A proline in a helix, with a valine and two leucines close by, marked a nonpolar patch in a site otherwise rich in lysine and arginine. The site belonged to the target, an HU family DNA-binding protein from Paenibacillus, and the binder was a 94-residue minibinder with three helices. All structures and binding effects described here were computed, and none was measured in an experiment.

Target sequence: MNKQELINRVVEKTGLTKKDAATVVEAVFTTINETLVTGEEVSITGHGKYAVRERAARTGVNPLLLKELKEKGVDPETAKAQASIQIEACKTVGWKPAKAVKQMLK

Starting binder sequence: SREEAVLAELRSLSAQMDALVARMRRVVREREESDADDPLEHARDAEVARLEREAVAINVKQVDLASYGSDRVLDLYIPLYMKSQAFYDLVDQR

Co-folded model of the target and the binder:
């Protein structure tokens, strides 16, 4: 189901015009997106909760590349430097369904 | 020897990472089984932050050991790296 199909279903449920239903649907998801961008959760009883999760920065050293470089005769400190990457902190968004929704799927 | 000391440290870090993965799996399971508005979510967020700090400390030590190039060291380093990846995959699932 894409956005247009969702809007059509909302028209069927509400009797709104297609224009008004489109405006409302777009406003709902825009508001959710804007709230999550600030790091704030969106909790909707009966539907679920949207939350932002963070992953800490770290340094990765690729062991397969280390092994390859060692086999080619690269000295250990140079091999470590070449096999090292900085994995930056990042944010992800998760949705946790309400318990009622999970029970409807059983 | 220096090699044996590095191997012993890698084994210790591997065991520590196993414990972190197990604790993180518990958090993920508990969140999956709870309602979206469970009051314990704040405590779980604090536990995740603590687990991530411990994982960063292990990562720092692991990175320090990466310059030792023996085959025996690499054989222990590879599974430790894979456990770290599994931990961060679980962080994304929480």
């Amino acid at each position: 189901m894409n956005k247009q199909e969702l809007i059509n279903r909302v028209v069927e449920k509400t009797g709104l015009t297609k224009k008004d239903a489109a405006t409302v649907v777009e406003a709902v998801f825009t508001t959710i997106n804007e709230t999550l961008v600030t790091g704030e959760e969106v909790s909707i009883t009966g539907h679920g909760k949207y939350a932002v999760r963070e992953r800490a920065a770290r340094t990765g050293v690729n062991p397969l590349l280390l092994k390859e470089l060692k086999e080619k005769g690269v000295d250990p400190e140079t091999a470590k430097a070449q096999a090292s990457i900085q994995i930056e902190a990042c944010k992800t968004v998760g949705w946790k369904p309400a318990k009622a929704v999970k029970q409807m799927l059983k | 020897s220096r090699e044996e000391a590095v191997l012993a440290e890698l084994r210790s870090l591997s065991a520590q990472m196993d414990a972190l993965v197990a604790r993180m799996r518990r958090v993920v399971r508990e969140r999956e089984e709870s309602d979206a508005d469970d009051p314990l979510e704040h405590a779980r967020d604090a536990e995740v932050a603590r687990l991530e700090r411990e994982a960063v400390a292990i990562n720092v030590k692991q990175v320090d050991l990466a310059s030792y190039g023996s085959d025996r060291v690499l054989d222990l380093y590879i599974p430790l790296y894979m456990k770290s990846q599994a931990f961060y995959d679980l962080v994304d699932q929480r």

Each trial introduced two mutations into the binder and was compared with the reference, meaning the best design up to that point.

## Trial 1: V63F/L74K

V63F/L74K underperformed the starting design in silico. Binder V63, in helix 2, had rested on target T59 and V61, and binder L74, in helix 3, on target L66. The variant could not be placed reliably, so crowding by the ring or a charge beside leucine remained only possible explanations.

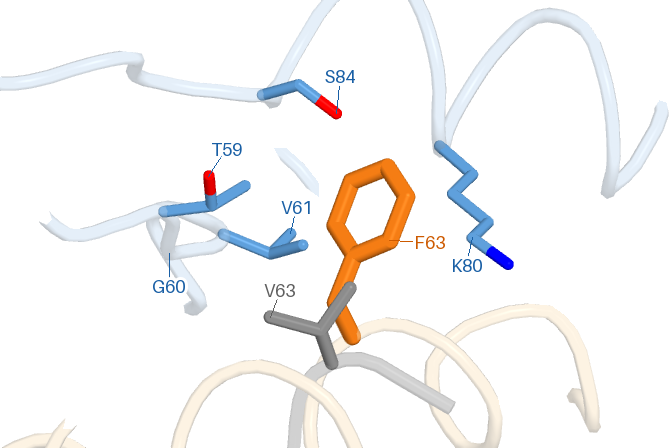
V63F is shown with the old side chain in gray, the new one in orange, and target residues including T59, V61 and K80 in blue. Each close-up shows one of several predicted models, with close polar atoms joined by dashes; only those that persist from model to model count as bonds in the text.

## Trial 2: D35I/Q85L

D35I/Q85L was predicted to be neutral and was not kept. In the binder's first loop, isoleucine lay against target K99 and K102, giving up the aspartate's backbone hydrogen bond to target K96. Binder position 85, in helix 3, only grazed target R58 with either side chain.

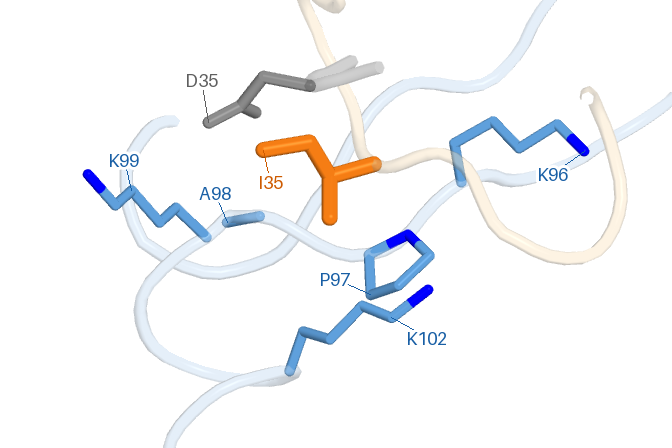
D35I is shown with target K96, K99 and K102.

## Trial 3: E41K/V63R

E41K/V63R left predicted affinity about level, and the reference stood. The charge reversal in helix 2 traded a salt bridge with target K96 for one with the target's own E41, perhaps an even exchange. Binder R63 kept the valine's contacts with target V61 and K80 and hydrogen-bonded to target T59, so a long side chain could fit here.

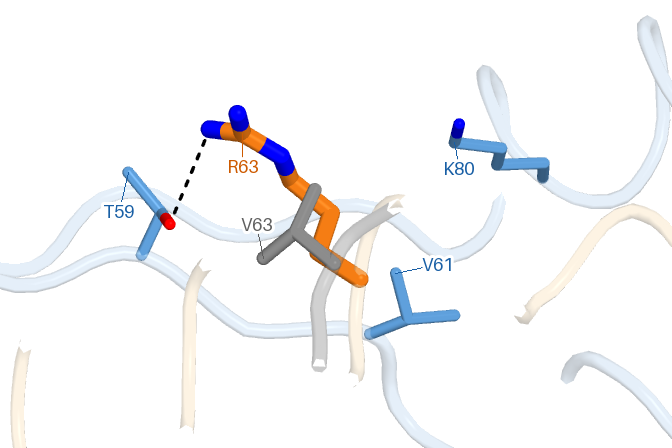
V63R appears beside target T59, V61 and K80.

## Trial 4: D35E/A66Y

D35E/A66Y was predicted to be deleterious. Binder D35 had touched target K96 and K99, while the small A66 of helix 2 sat against target V61 and K80. Tyrosine may have been too large for that space, but the variant gave no trustworthy complex in which to check.

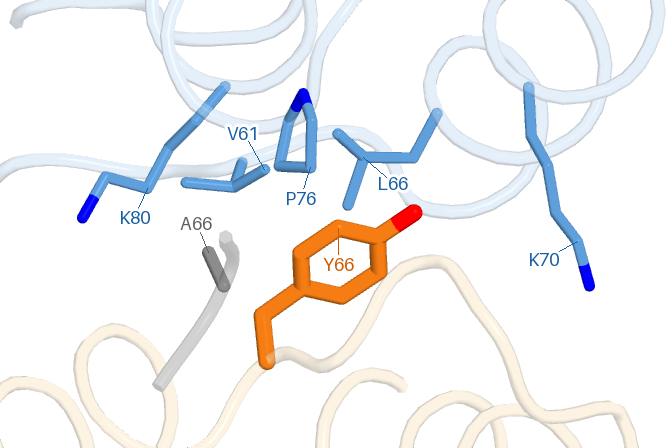
A66Y is drawn among target V61, L66, K70, P76 and K80.

## Trial 5: S34D/D71E

S34D/D71E was predicted to be harmless, but did not replace the reference. Binder D34, in the first loop, formed a salt bridge with target K96 where serine had made hydrogen bonds. In helix 3, the longer E71 lost the aspartate's salt bridge with target K70. Gain and loss may have cancelled.

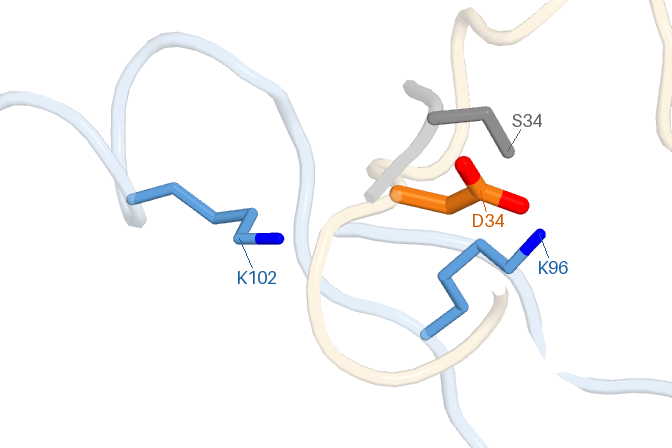
S34D is shown with target K96 and K102.

## Trial 6: E32L/A36G

E32L/A36G performed about like the reference in silico and was set aside. Position 32, in helix 1, bonded to target K102 through its backbone, which leucine could do equally well. Binder G36 lost the alanine's packing against target G48 and K96 but gained a main-chain hydrogen bond with target P97.

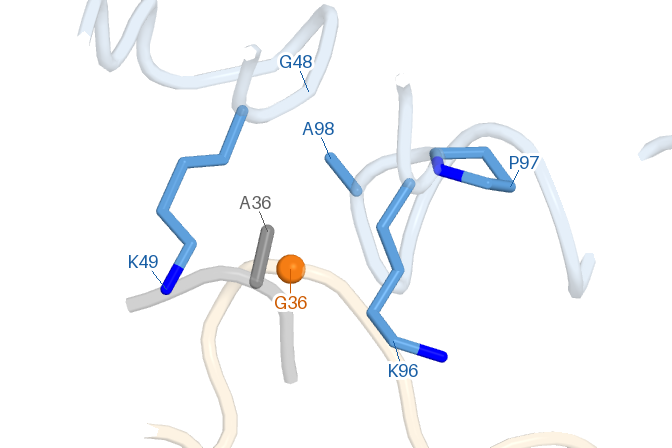
A36G appears near target G48, K96 and P97.

## Trial 7: Y88W/R94F

Y88W/R94F was predicted to boost binding and became the reference. The binder's terminal arginine had hydrogen-bonded with target R53 and E54, but also held a positive charge close to that of R53. Phenylalanine kept only the packing against R53, plausibly relieving repulsion. In helix 3, W88 touched target R58, whereas tyrosine had also reached target R55. Neither mutation was tested alone.

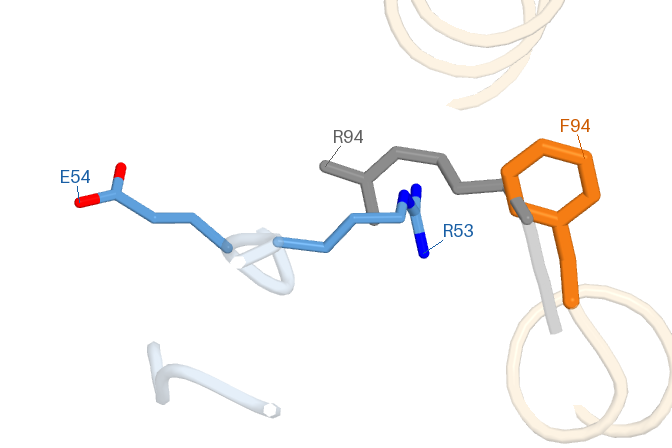
R94F is drawn with target R53 and E54.

## Trial 8: G69Q/W88Y

Predicted affinity was higher with G69Q/W88Y, and both mutations were carried forward. In the binder's second loop, glutamine retained the glycine's backbone hydrogen bond to target K70, and also lay against target P76 and bonded to its backbone. The restored binder Y88 touched target R58 as tryptophan had, so the added reach at position 69 seemed the likelier cause.

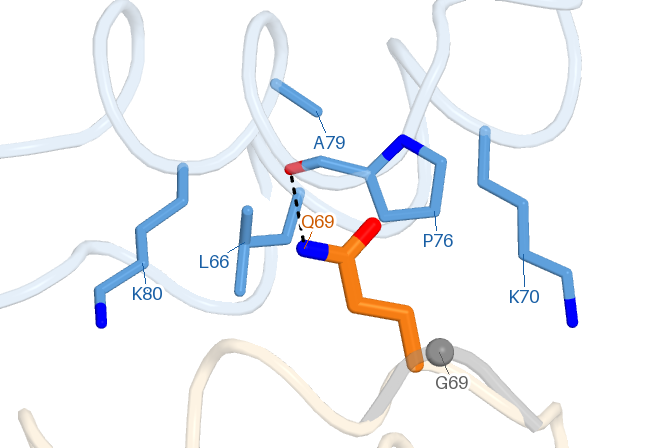
G69Q is shown with target K70, P76 and A79.

## Trial 9: Q69W/Y88Q

Q69W/Y88Q was predicted to diminish binding. Tryptophan spread across target L66, K70, P76 and A79 but made neither of the glutamine's hydrogen bonds. Binder Q88 stayed against target R58 and bonded to target R55. The new contacts apparently did not repay the loss of polar bonds at one position, an aromatic ring at the other, or both.

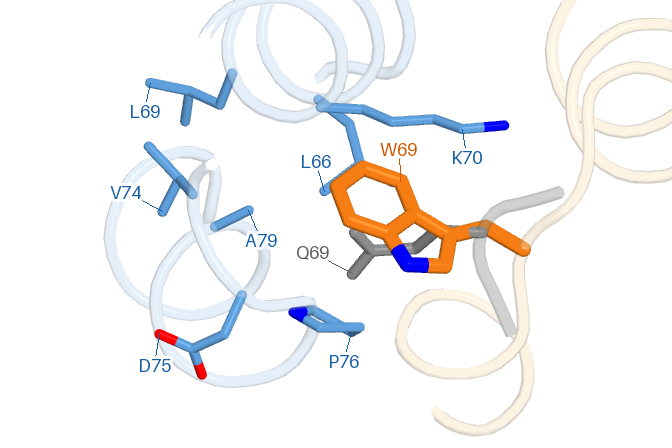
Q69W appears among target L66, K70, P76 and A79.

## Trial 10: D37G/D92S

D37G/D92S was predicted to be harmful. Binder D37, in the first loop, had hydrogen-bonded to the backbone of target K99, while D92 in helix 3 only brushed target R55. Neither replacement held a lasting contact. The missing bond, a looser loop or less negative charge facing a basic site could each have contributed.

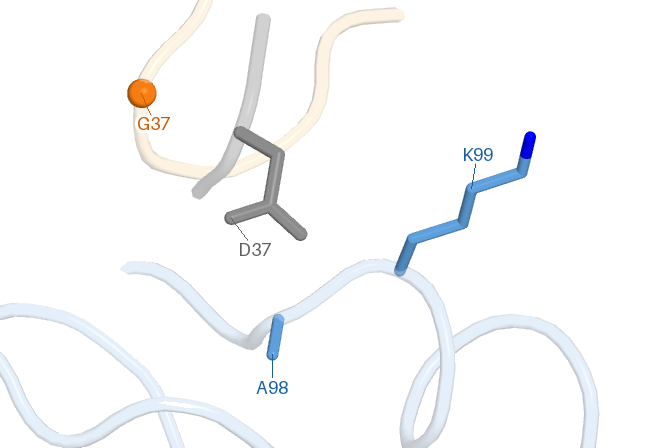
D37G is drawn beside target A98 and K99.

## Trial 11: E52V/F94R

With E52V/F94R, predicted affinity was lower. Glutamate in helix 2 had leaned on target R55 and bonded to the backbone of target A56, which valine scarcely reached. Binder R94 again brought a positive charge next to target R53, consistent with the repulsion inferred in trial 7, though the valine might also have been responsible.

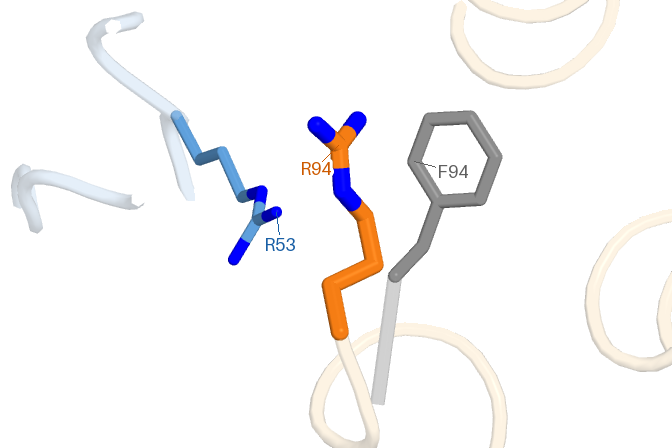
F94R is shown next to target R53.

## Trial 12: A36S/V48S

A36S/V48S was predicted to be neutral, leaving the reference unchanged. Binder S36 preserved the alanine's contacts with target G48, K96 and P97 and added a hydrogen bond to the backbone of target A98, without evident benefit. Position 48, in helix 2, had no persistent target contact before or after.

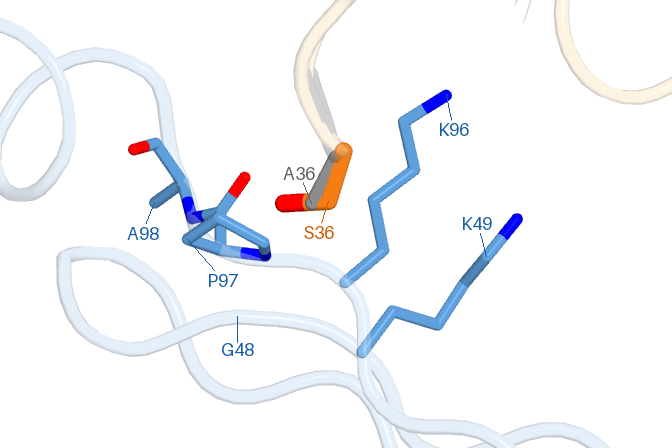
A36S appears with target G48, K96, P97 and A98.

## Trial 13: D37Q/H42N

D37Q/H42N underperformed the reference in silico. Glutamine bonded to target S43 instead of the backbone of target K99, and N42 in helix 2 lost the histidine's marginal contact with target E41. As in trial 10, removing the acid at binder position 37 was a plausible cause, since carboxylates are good partners for backbone NH groups.

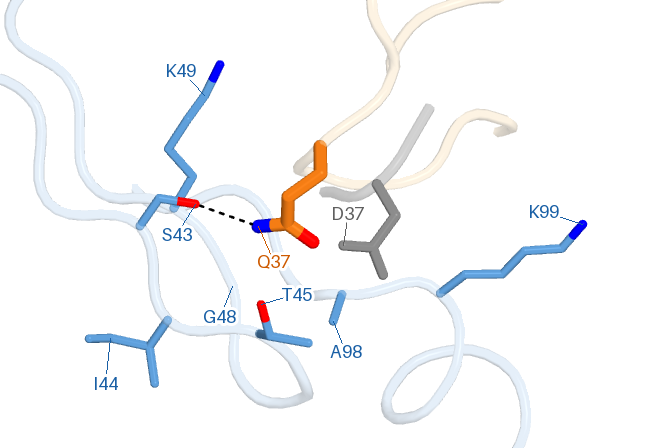
D37Q is drawn with target S43, A98 and K99.

## Trial 14: S67T/Y77M

S67T/Y77M outperformed the reference in silico and took its place. Threonine in helix 2 kept the serine's hydrogen bond to target K80. Methionine in helix 3 rested on target P63, where tyrosine had touched both P63 and L66. These contacts did not explain the gain, though a subtle repositioning might have, since binder Q62 newly engaged target V61 and binder N59 met target T59.

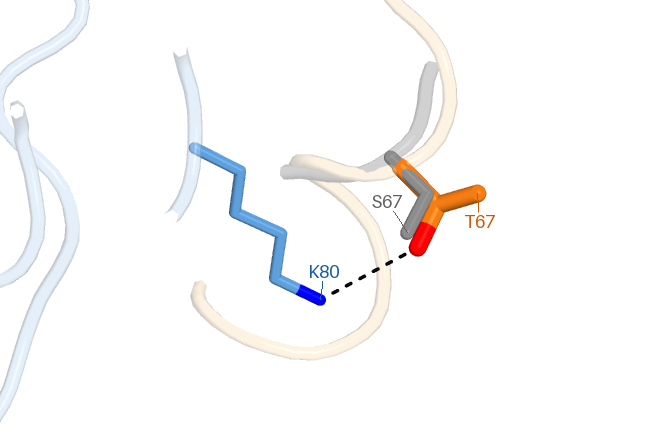
S67T is shown beside target K80.

## Trial 15: D45N/Y81A

Predicted affinity was lower for D45N/Y81A. Binder Y81, in helix 3, had covered target V61, N62, P63 and I85, of which alanine reached only P63. Asparagine in helix 2 removed a negative charge near target E41, but any relief was presumably outweighed by the lost packing.

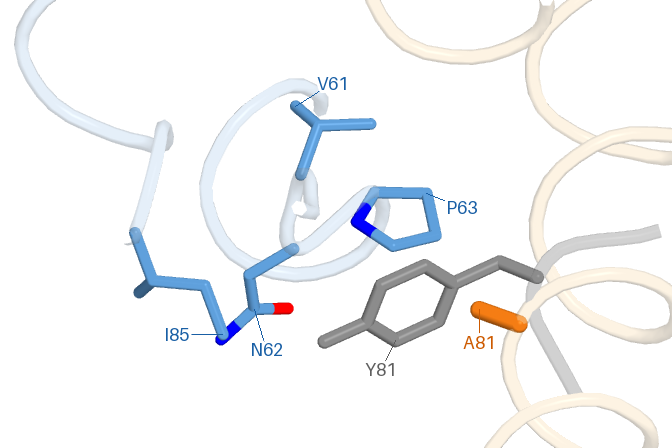
Y81A appears with target V61, N62, P63 and I85.

## Trial 16: R31S/Y81Q

R31S/Y81Q was predicted to be harmless overall and was not adopted. Glutamine, like alanine, touched only target P63. In helix 1, S31 kept the backbone bond to target K96 and replaced the arginine's like-charge contact with a further hydrogen bond. That may have offset the missing ring, although the two effects were not separated.

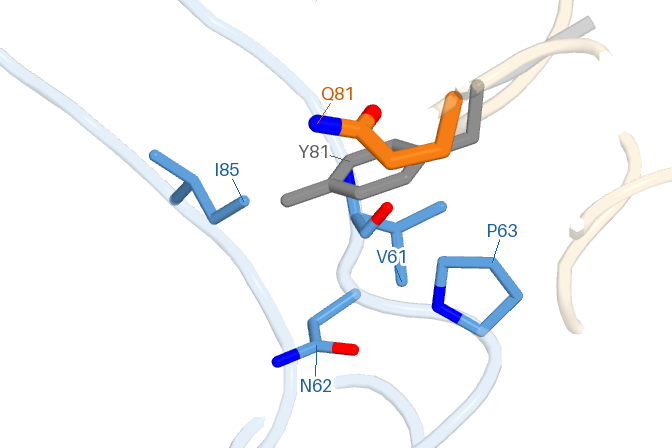
Y81Q is drawn with target V61, N62, P63 and I85.

## Trial 17: S34A/Y81N

S34A/Y81N was predicted to be deleterious. Asparagine again reduced the tyrosine's broad footprint to target P63 alone. Binder A34 made backbone bonds to target K96 and K102 but lacked the hydroxyl that had bonded to K96, so this time there was probably nothing to compensate.

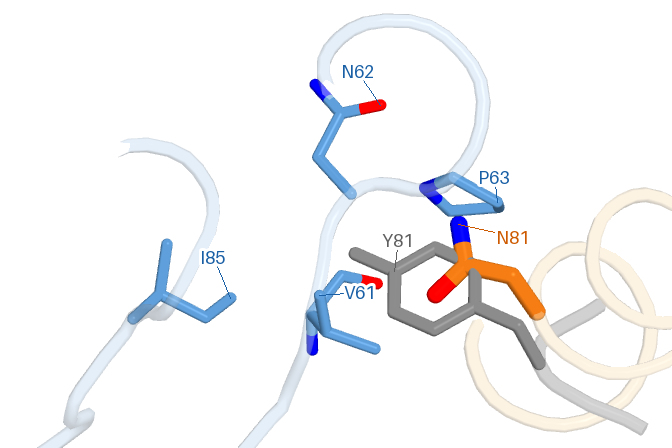
Y81N is shown with target V61, N62, P63 and I85.

## Trial 18: N59H/V91Y

N59H/V91Y was predicted to diminish binding. Binder position 91, in helix 3, went from glancing contacts to packing against target R53 and R55 and hydrogen-bonding with target R53 and E54. However, H59 in helix 2 largely lost the asparagine's contact with target T59, binder Y81 left target V61, and binder D92 lost its salt bridge with target R58. Those losses may have dominated.

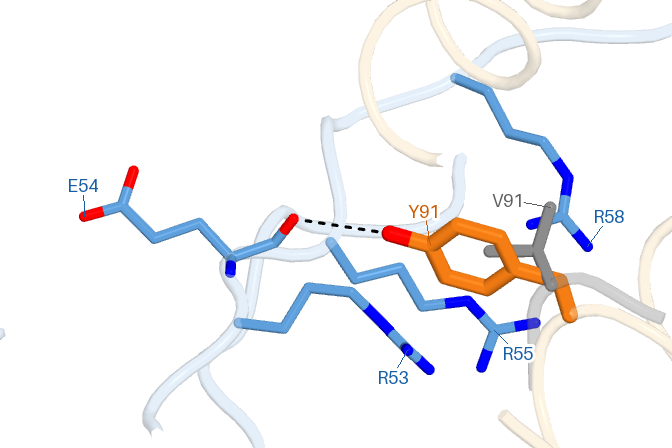
V91Y appears among target R53, E54, R55 and R58.

## Trial 19: D37E/M77Q

Predicted affinity was about the same with D37E/M77Q, so the reference was retained. Glutamate preserved the aspartate's bond to the backbone of target K99 and also touched target A98, supporting a preference for an acid here. Binder Q77 lay against target P63 as methionine had.

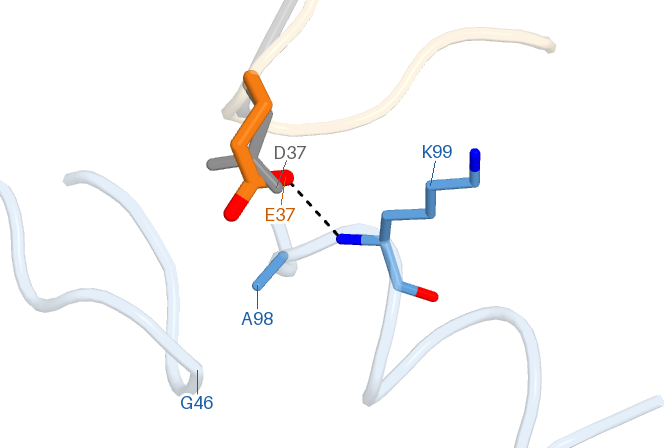
D37E is drawn with target G46, A98 and K99.

## What the predictions favored

The best design came from trial 14 and far outperformed the start in silico, with a confidently modelled interface. It differed from the start by S67T/G69Q/Y77M/R94F.

Final binder sequence: SREEAVLAELRSLSAQMDALVARMRRVVREREESDADDPLEHARDAEVARLEREAVAINVKQVDLATYQSDRVLDLMIPLYMKSQAFYDLVDQF

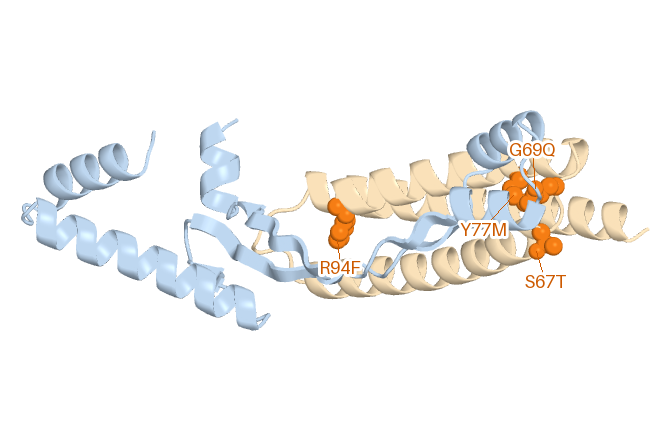
The whole final complex is shown with the target in pale blue, the binder in pale orange, and side chains that differ from the start as orange spheres.

Because mutations came in pairs, preferences at single positions remained inferences. Over the target's nonpolar V61, P63, L64 and L66, the predictions favored a cover of binder V63, A66, L74, I78 and the broad ring of Y81. Methionine or glutamine served at binder position 77, alongside threonine at 67 bonding to target K80 and glutamine at 69 reaching target P76.

Around the basic parts of the site, they favored an acid at binder position 37 for the backbone of target K99, an aromatic ring at 88 against target R58, and phenylalanine at 94 against target R53. Binder E52 bridged to that same arginine. Binder positions 32 and 36, which made backbone hydrogen bonds, tolerated the substitutions tried.

The predictions disfavored variants that removed the acid at binder position 37 or 52, returned arginine to 94, put tyrosine at 66, combined F63 with K74, or shrank Y81 without a possible offset elsewhere. Variants with larger rings at 69 or 91 also underperformed in silico despite added packing, which argued for preserving existing contacts before adding bulk.